# Tuning a minibinder against a bacterial GIY-YIG domain protein

The starting design was an 83-residue minibinder that lay against a bacterial GIY-YIG domain-containing protein, mainly through its first strand and its helix. All structures and binding effects described here came from calculation rather than experiment.

Target sequence: MIACYILRCADLSYYVGSTRNLEHRLEQHASGMGSAYTAKRLPVELMWFAEFDRIDDAYLLEKRIQGWSRAKREALIAGRFNDLPALSRKKFPRAAG

Starting binder: DYRMTIHQPDFTADVHIYRDDRGRTVIDIVVRPHRRRPDDPTPDSVLQVVLDPAGNVVEARGVGSPEARYALSLALELLAARQ

The binder's first strand ran beside the target's F49 to D53, with a backbone hydrogen bond from binder T5 to target E51. Its helix covered a largely hydrophobic surface including target W48, L61, L76 and F81, and reached target R64 and K72. Other binder residues touched the target's C-terminal tail. Each round made one or more swaps in the reference, the best design so far.

## The helix face and its neighbours

Round 1 introduced R3→E/Y70→R/L74→V/E77→D, and predicted binding was much weaker. The binder no longer had a reliable placement, so its new contacts could not be read. Previously, binder Y70 and L74 had both met target W48 and L76, and binder E77 had formed salt bridges with target R64 and K72. No single swap could be blamed.

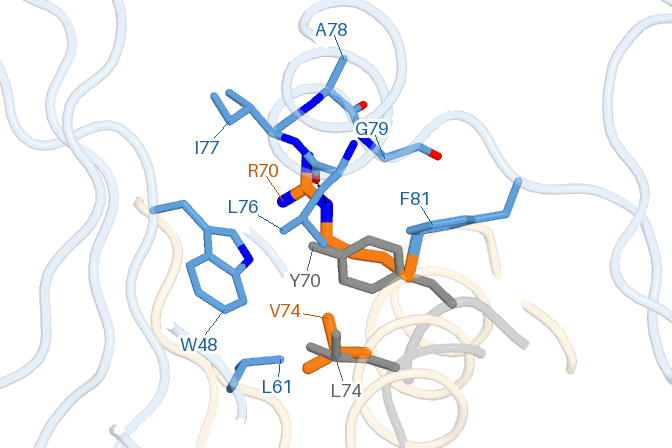
Y70→R and L74→V near target W48, L61, L76 and F81, with old side chains gray, new ones orange and target residues blue. The close-ups each come from a single predicted structure, whose polar contacts are dashed; the text goes by what most predictions agree on, which may be fewer bonds.

In round 2, R3→K/Q8→Y/R69→H/Y70→V left predicted binding about the same. Valine stayed against target G79 and F81 but lost the tyrosine's hydrogen bonds to target W48 and the L76 backbone. The binder's new Y8 bonded to those same partners, which may have compensated. The reference stood.

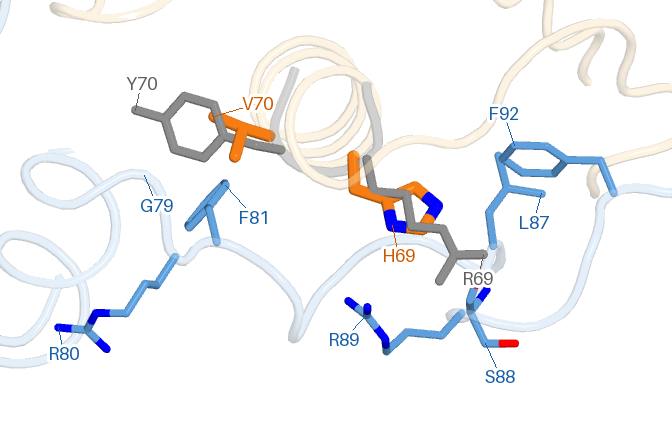
Y70→V and R69→H with target G79, F81 and L87.

Round 3 tried V57→I/R61→I/Y70→H/S73→D, and predicted binding weakened sharply. The binder shifted, and neither isoleucine kept the old contacts with target L87 and P93. Binder H70 lost the tyrosine's hydrogen bonds and its contact with target F81, while D73 put a charge beside the hydrophobic target L84. Any of these could have contributed.

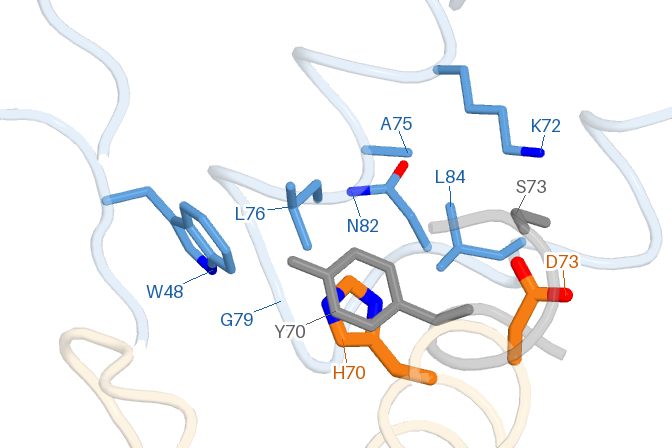
Y70→H and S73→D with target W48, L76 and L84.

With L74→H alone in round 4, predicted binding was far weaker, and no dependable pose emerged. The leucine had nestled among target W48, L61 and L76. A polar ring probably suited that greasy pocket poorly, since burying it would leave its nitrogens short of partners.

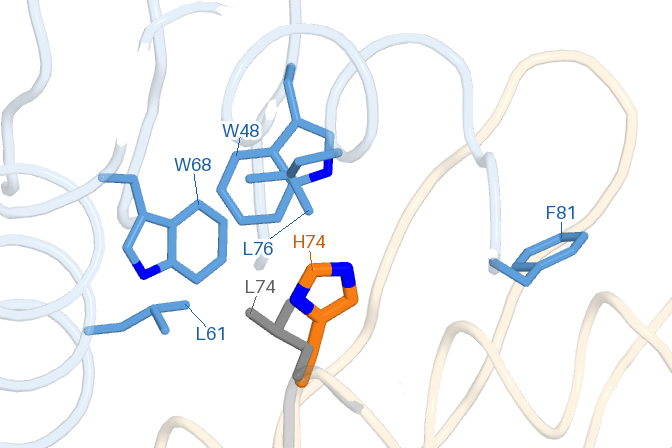
L74→H among target W48, L61, L76 and F81.

L72→A, in round 5, made little difference to predicted binding and was not kept. Alanine only grazed target L84 and L87, which leucine had rested against. Binder V49 gained contact with target L87, perhaps covering the loss.

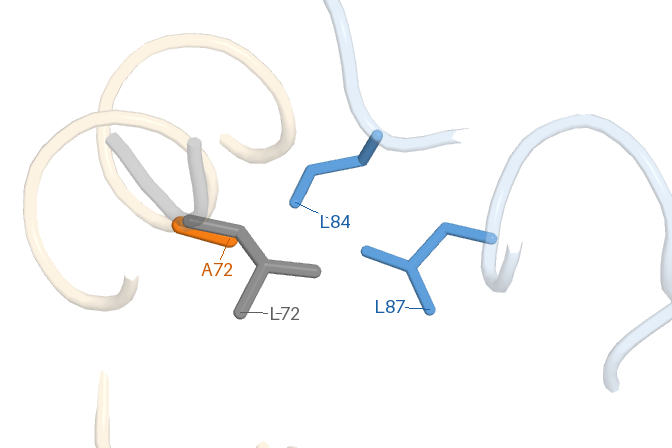
L72→A beside target L84 and L87.

Round 6 combined M4→A/H7→D/Y70→F/L76→A and gave much weaker predicted binding. Binder A4 no longer reached target A50, and D7 lost the histidine's hydrogen bond to target E51, placing one acid near another. Binder F70 kept the ring contacts but had no hydroxyl for hydrogen bonding. The damage may have been shared between strand and helix.

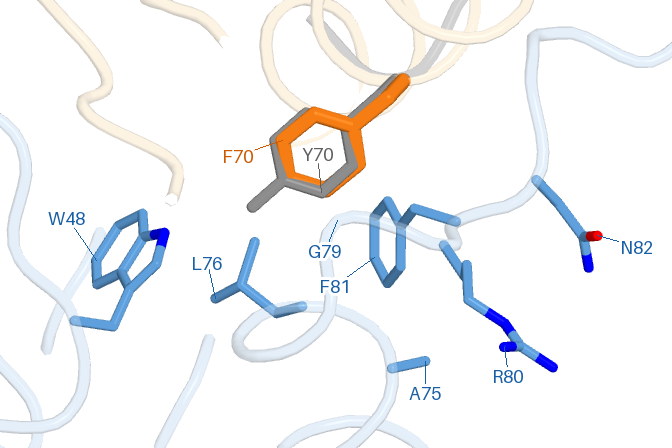
Y70→F with target W48, L76, G79 and F81.

## Along the helix and out to a loop

Round 7 made the single swap L78→F, and predicted binding became stronger. Leucine had only brushed target F52 and D57, whereas phenylalanine settled against both. The larger ring apparently filled space that leucine left open. This design became the reference.

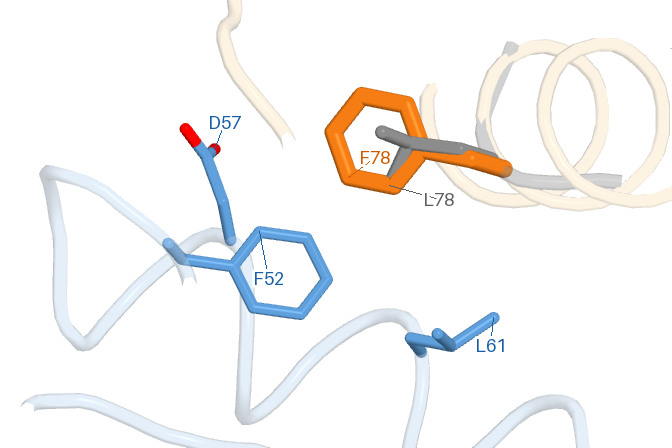
L78→F with target F52, D57 and L61.

After S73→G in round 8, predicted binding was essentially unchanged. Serine had touched target F81 and L84 and hydrogen-bonded to the F81 backbone. Glycine gave up most of this, suggesting that those contacts were worth little. The serine stayed.

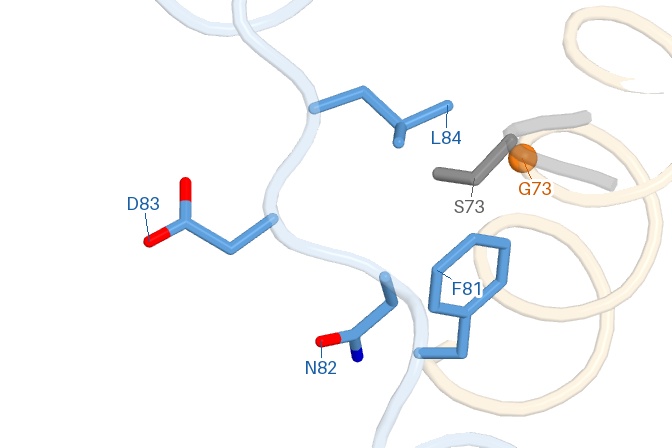
S73→G near target F81 and L84.

Round 9 brought H7→E/G64→A/S73→G/F78→L, with far weaker predicted binding. Returning to leucine undid the close fit against target F52 and D57, and binder E7 lost the hydrogen bond to target E51. These were the likeliest causes, since S73→G had been harmless alone and binder position 64 made no lasting contact.

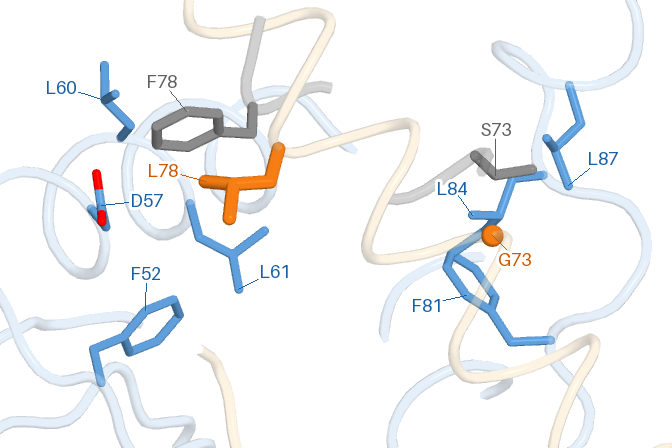
F78→L and S73→G with target F52, D57, F81 and L84.

P43→K in round 10 left predicted binding about level, and the reference stood. Neither proline nor lysine engaged the target from this binder loop, so the added charge had no evident partner.

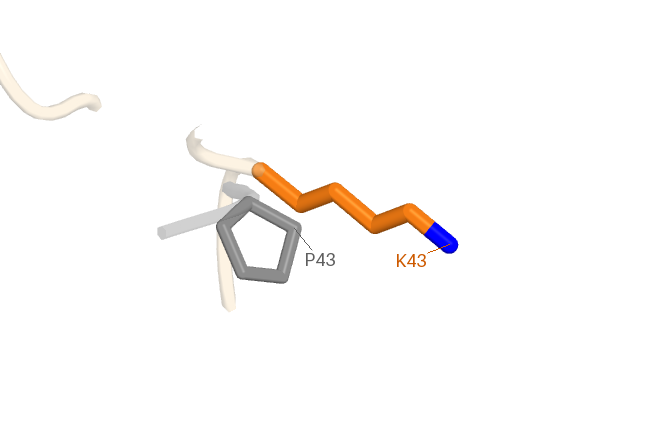
P43→K, with no target residue close enough to be drawn.

## The first strand and the helix's C-terminal end

In round 11, Q8→V had no appreciable effect on predicted binding. Glutamine had skimmed target W48 and L76 to G79, and valine sat against G79. Other contacts came and went elsewhere without a net benefit, and the swap was not adopted.

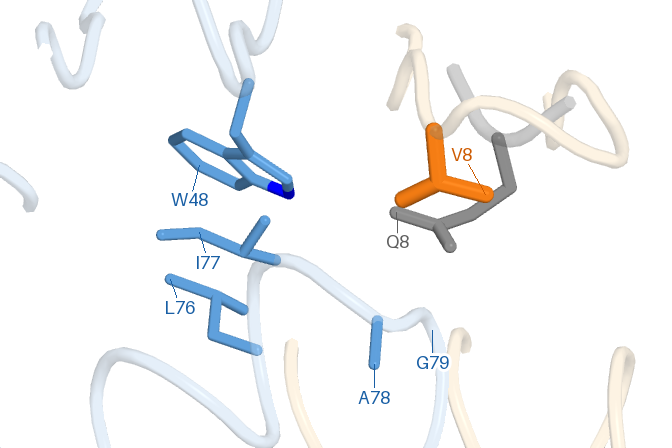
Q8→V near target W48 and L76 to G79.

Round 12 tested D1→S/Q8→V/P9→R/A80→E, and predicted binding strengthened. Binder A80 had scarcely reached target R64, but glutamate lay along it and formed salt bridges with target R64 and R89. Binder positions 1 and 9 made no stable contact before or after, and Q8→V had been neutral alone. An acid between arginines was thus the most plausible explanation, though it was never isolated. All four swaps entered the reference.

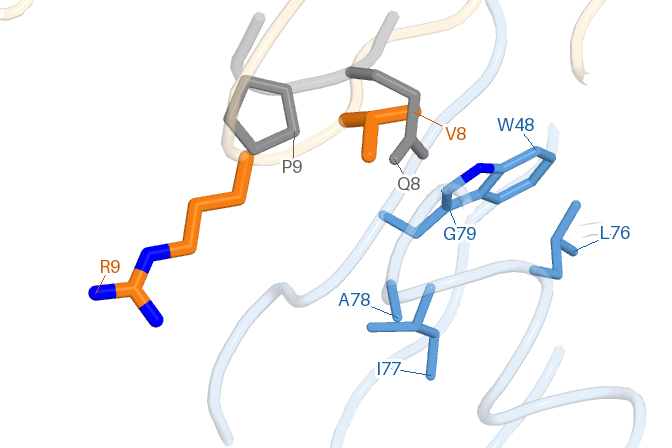
Q8→V and P9→R with target W48, I77, A78 and G79.

## The helix's middle and the strand pairing

Predicted binding held steady with E77→D in round 13. The shorter acid kept the salt bridge to target R64 but lost the one to K72, along with contacts to target W68 and A86. That extra reach seemed dispensable, though the reference kept glutamate.

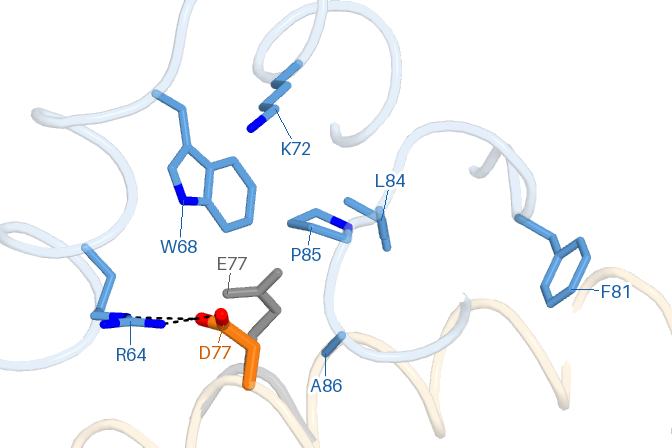
E77→D with target R64, W68, K72 and A86.

Round 14 made H7→E/V57→E/Y70→F/S73→G, and predicted binding was weaker. Binder E7 kept its backbone pairing with target F49 but lost the hydrogen bond to E51. Binder F70 again lacked the tyrosine's hydrogen bonds, and E57 largely withdrew from target K91, F92 and P93, where valine had lain. The separate costs could not be untangled.

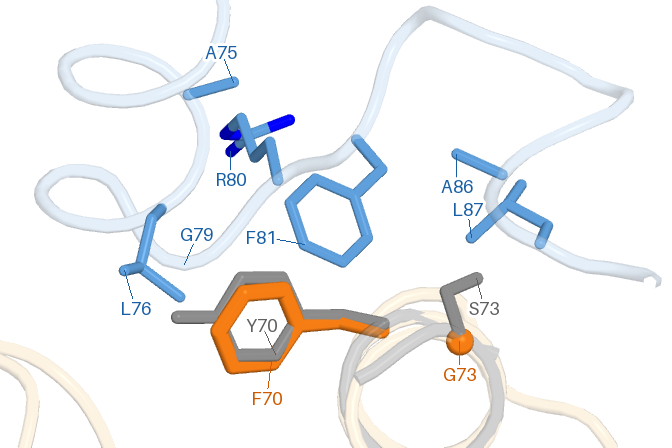
Y70→F and S73→G with target L76, G79, R80 and F81.

For H7→F/V8→L/L74→W/L76→M in round 15, predicted binding was much weaker. Binder W74 reached further, to target I65 and W68, but lost F81 and may have been too bulky for the pocket. Binder F7 could not hydrogen-bond to target E51, and binder M76 lost the leucine's contact with target K90.

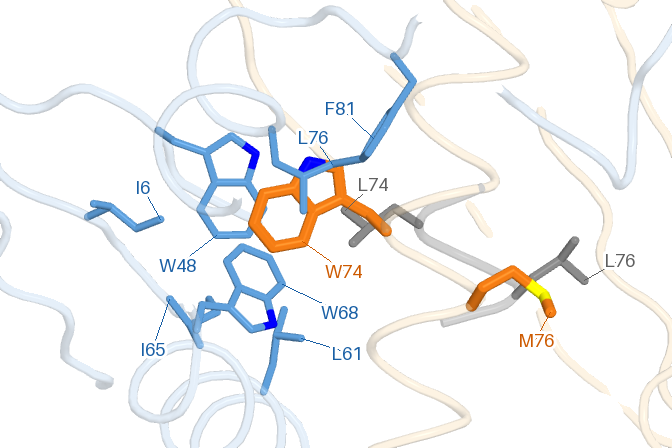
L74→W and L76→M with target W48, L61, I65, W68 and F81.

Round 16 tried E77→M, and predicted binding hardly moved. Methionine gave up the salt bridges to target R64 and K72 and instead lay against target L61, R64 and W68. Hydrophobic contact apparently could stand in for charge here. The reference did not change.

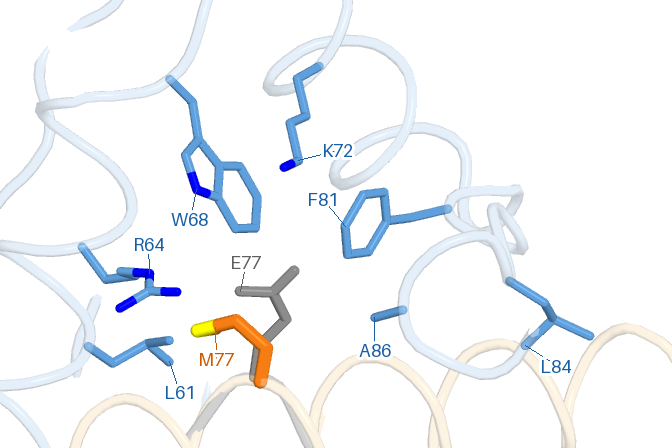
E77→M with target L61, R64, W68 and K72.

In round 17, H7→A/F11→A/A60→P/E77→I led to weaker predicted binding. Binder A7 lost the hydrogen bonds to target F49 and E51, and A11 no longer reached target G79. Binder P60 gained contact with target P93, while I77 retained only target W68. Since methionine had managed without the salt bridges, the strand losses were reasonable suspects.

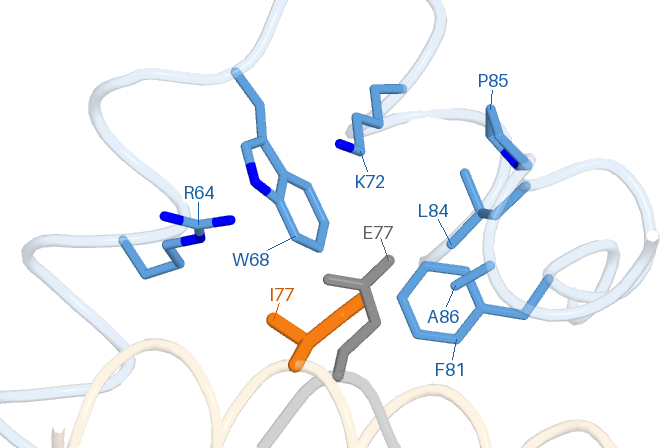
E77→I with target R64, W68 and K72.

## What the target wants from a binder

The best design was the reference from round 12, carrying D1→S/Q8→V/P9→R/L78→F/A80→E. Its modelled interface was confident, and its predicted binding was much stronger than that of the start.

Final binder: SYRMTIHVRDFTADVHIYRDDRGRTVIDIVVRPHRRRPDDPTPDSVLQVVLDPAGNVVEARGVGSPEARYALSLALEFLEARQ

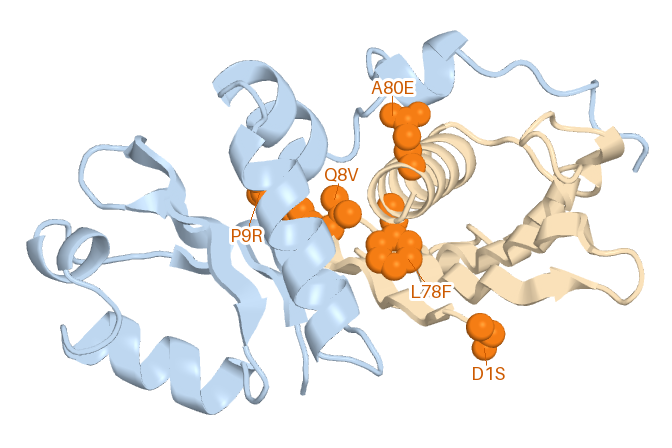
The final complex, with the target pale blue, the binder pale orange and side chains that differ from the start as orange spheres.

The predictions favored a helix anchored by hydrophobic side chains of fitting size: leucine at binder position 74, among target W48, L61, L76 and F81, and phenylalanine at 78, against target F52, D57 and L60. With less certainty, they favored glutamate at binder 80, facing target R64 and R89.

They also leaned toward keeping the paired first strand, with binder H7 bonded to target E51, and binder Y70 bonded to target W48 and the L76 backbone. Every design lacking H7 had weaker predicted binding, although all carried other swaps. Y70 was lost without cost only when a tyrosine at position 8 supplied its hydrogen bonds.

Binder positions 8, 43, 72 and 73 tolerated change, and 77 accepted either acid or methionine. The predictions argued most directly against a polar ring at 74 and against shrinking 78 back to leucine. From combined swaps only, they also cautioned against valine or tryptophan at 74 and an acid at 7 beside target E51.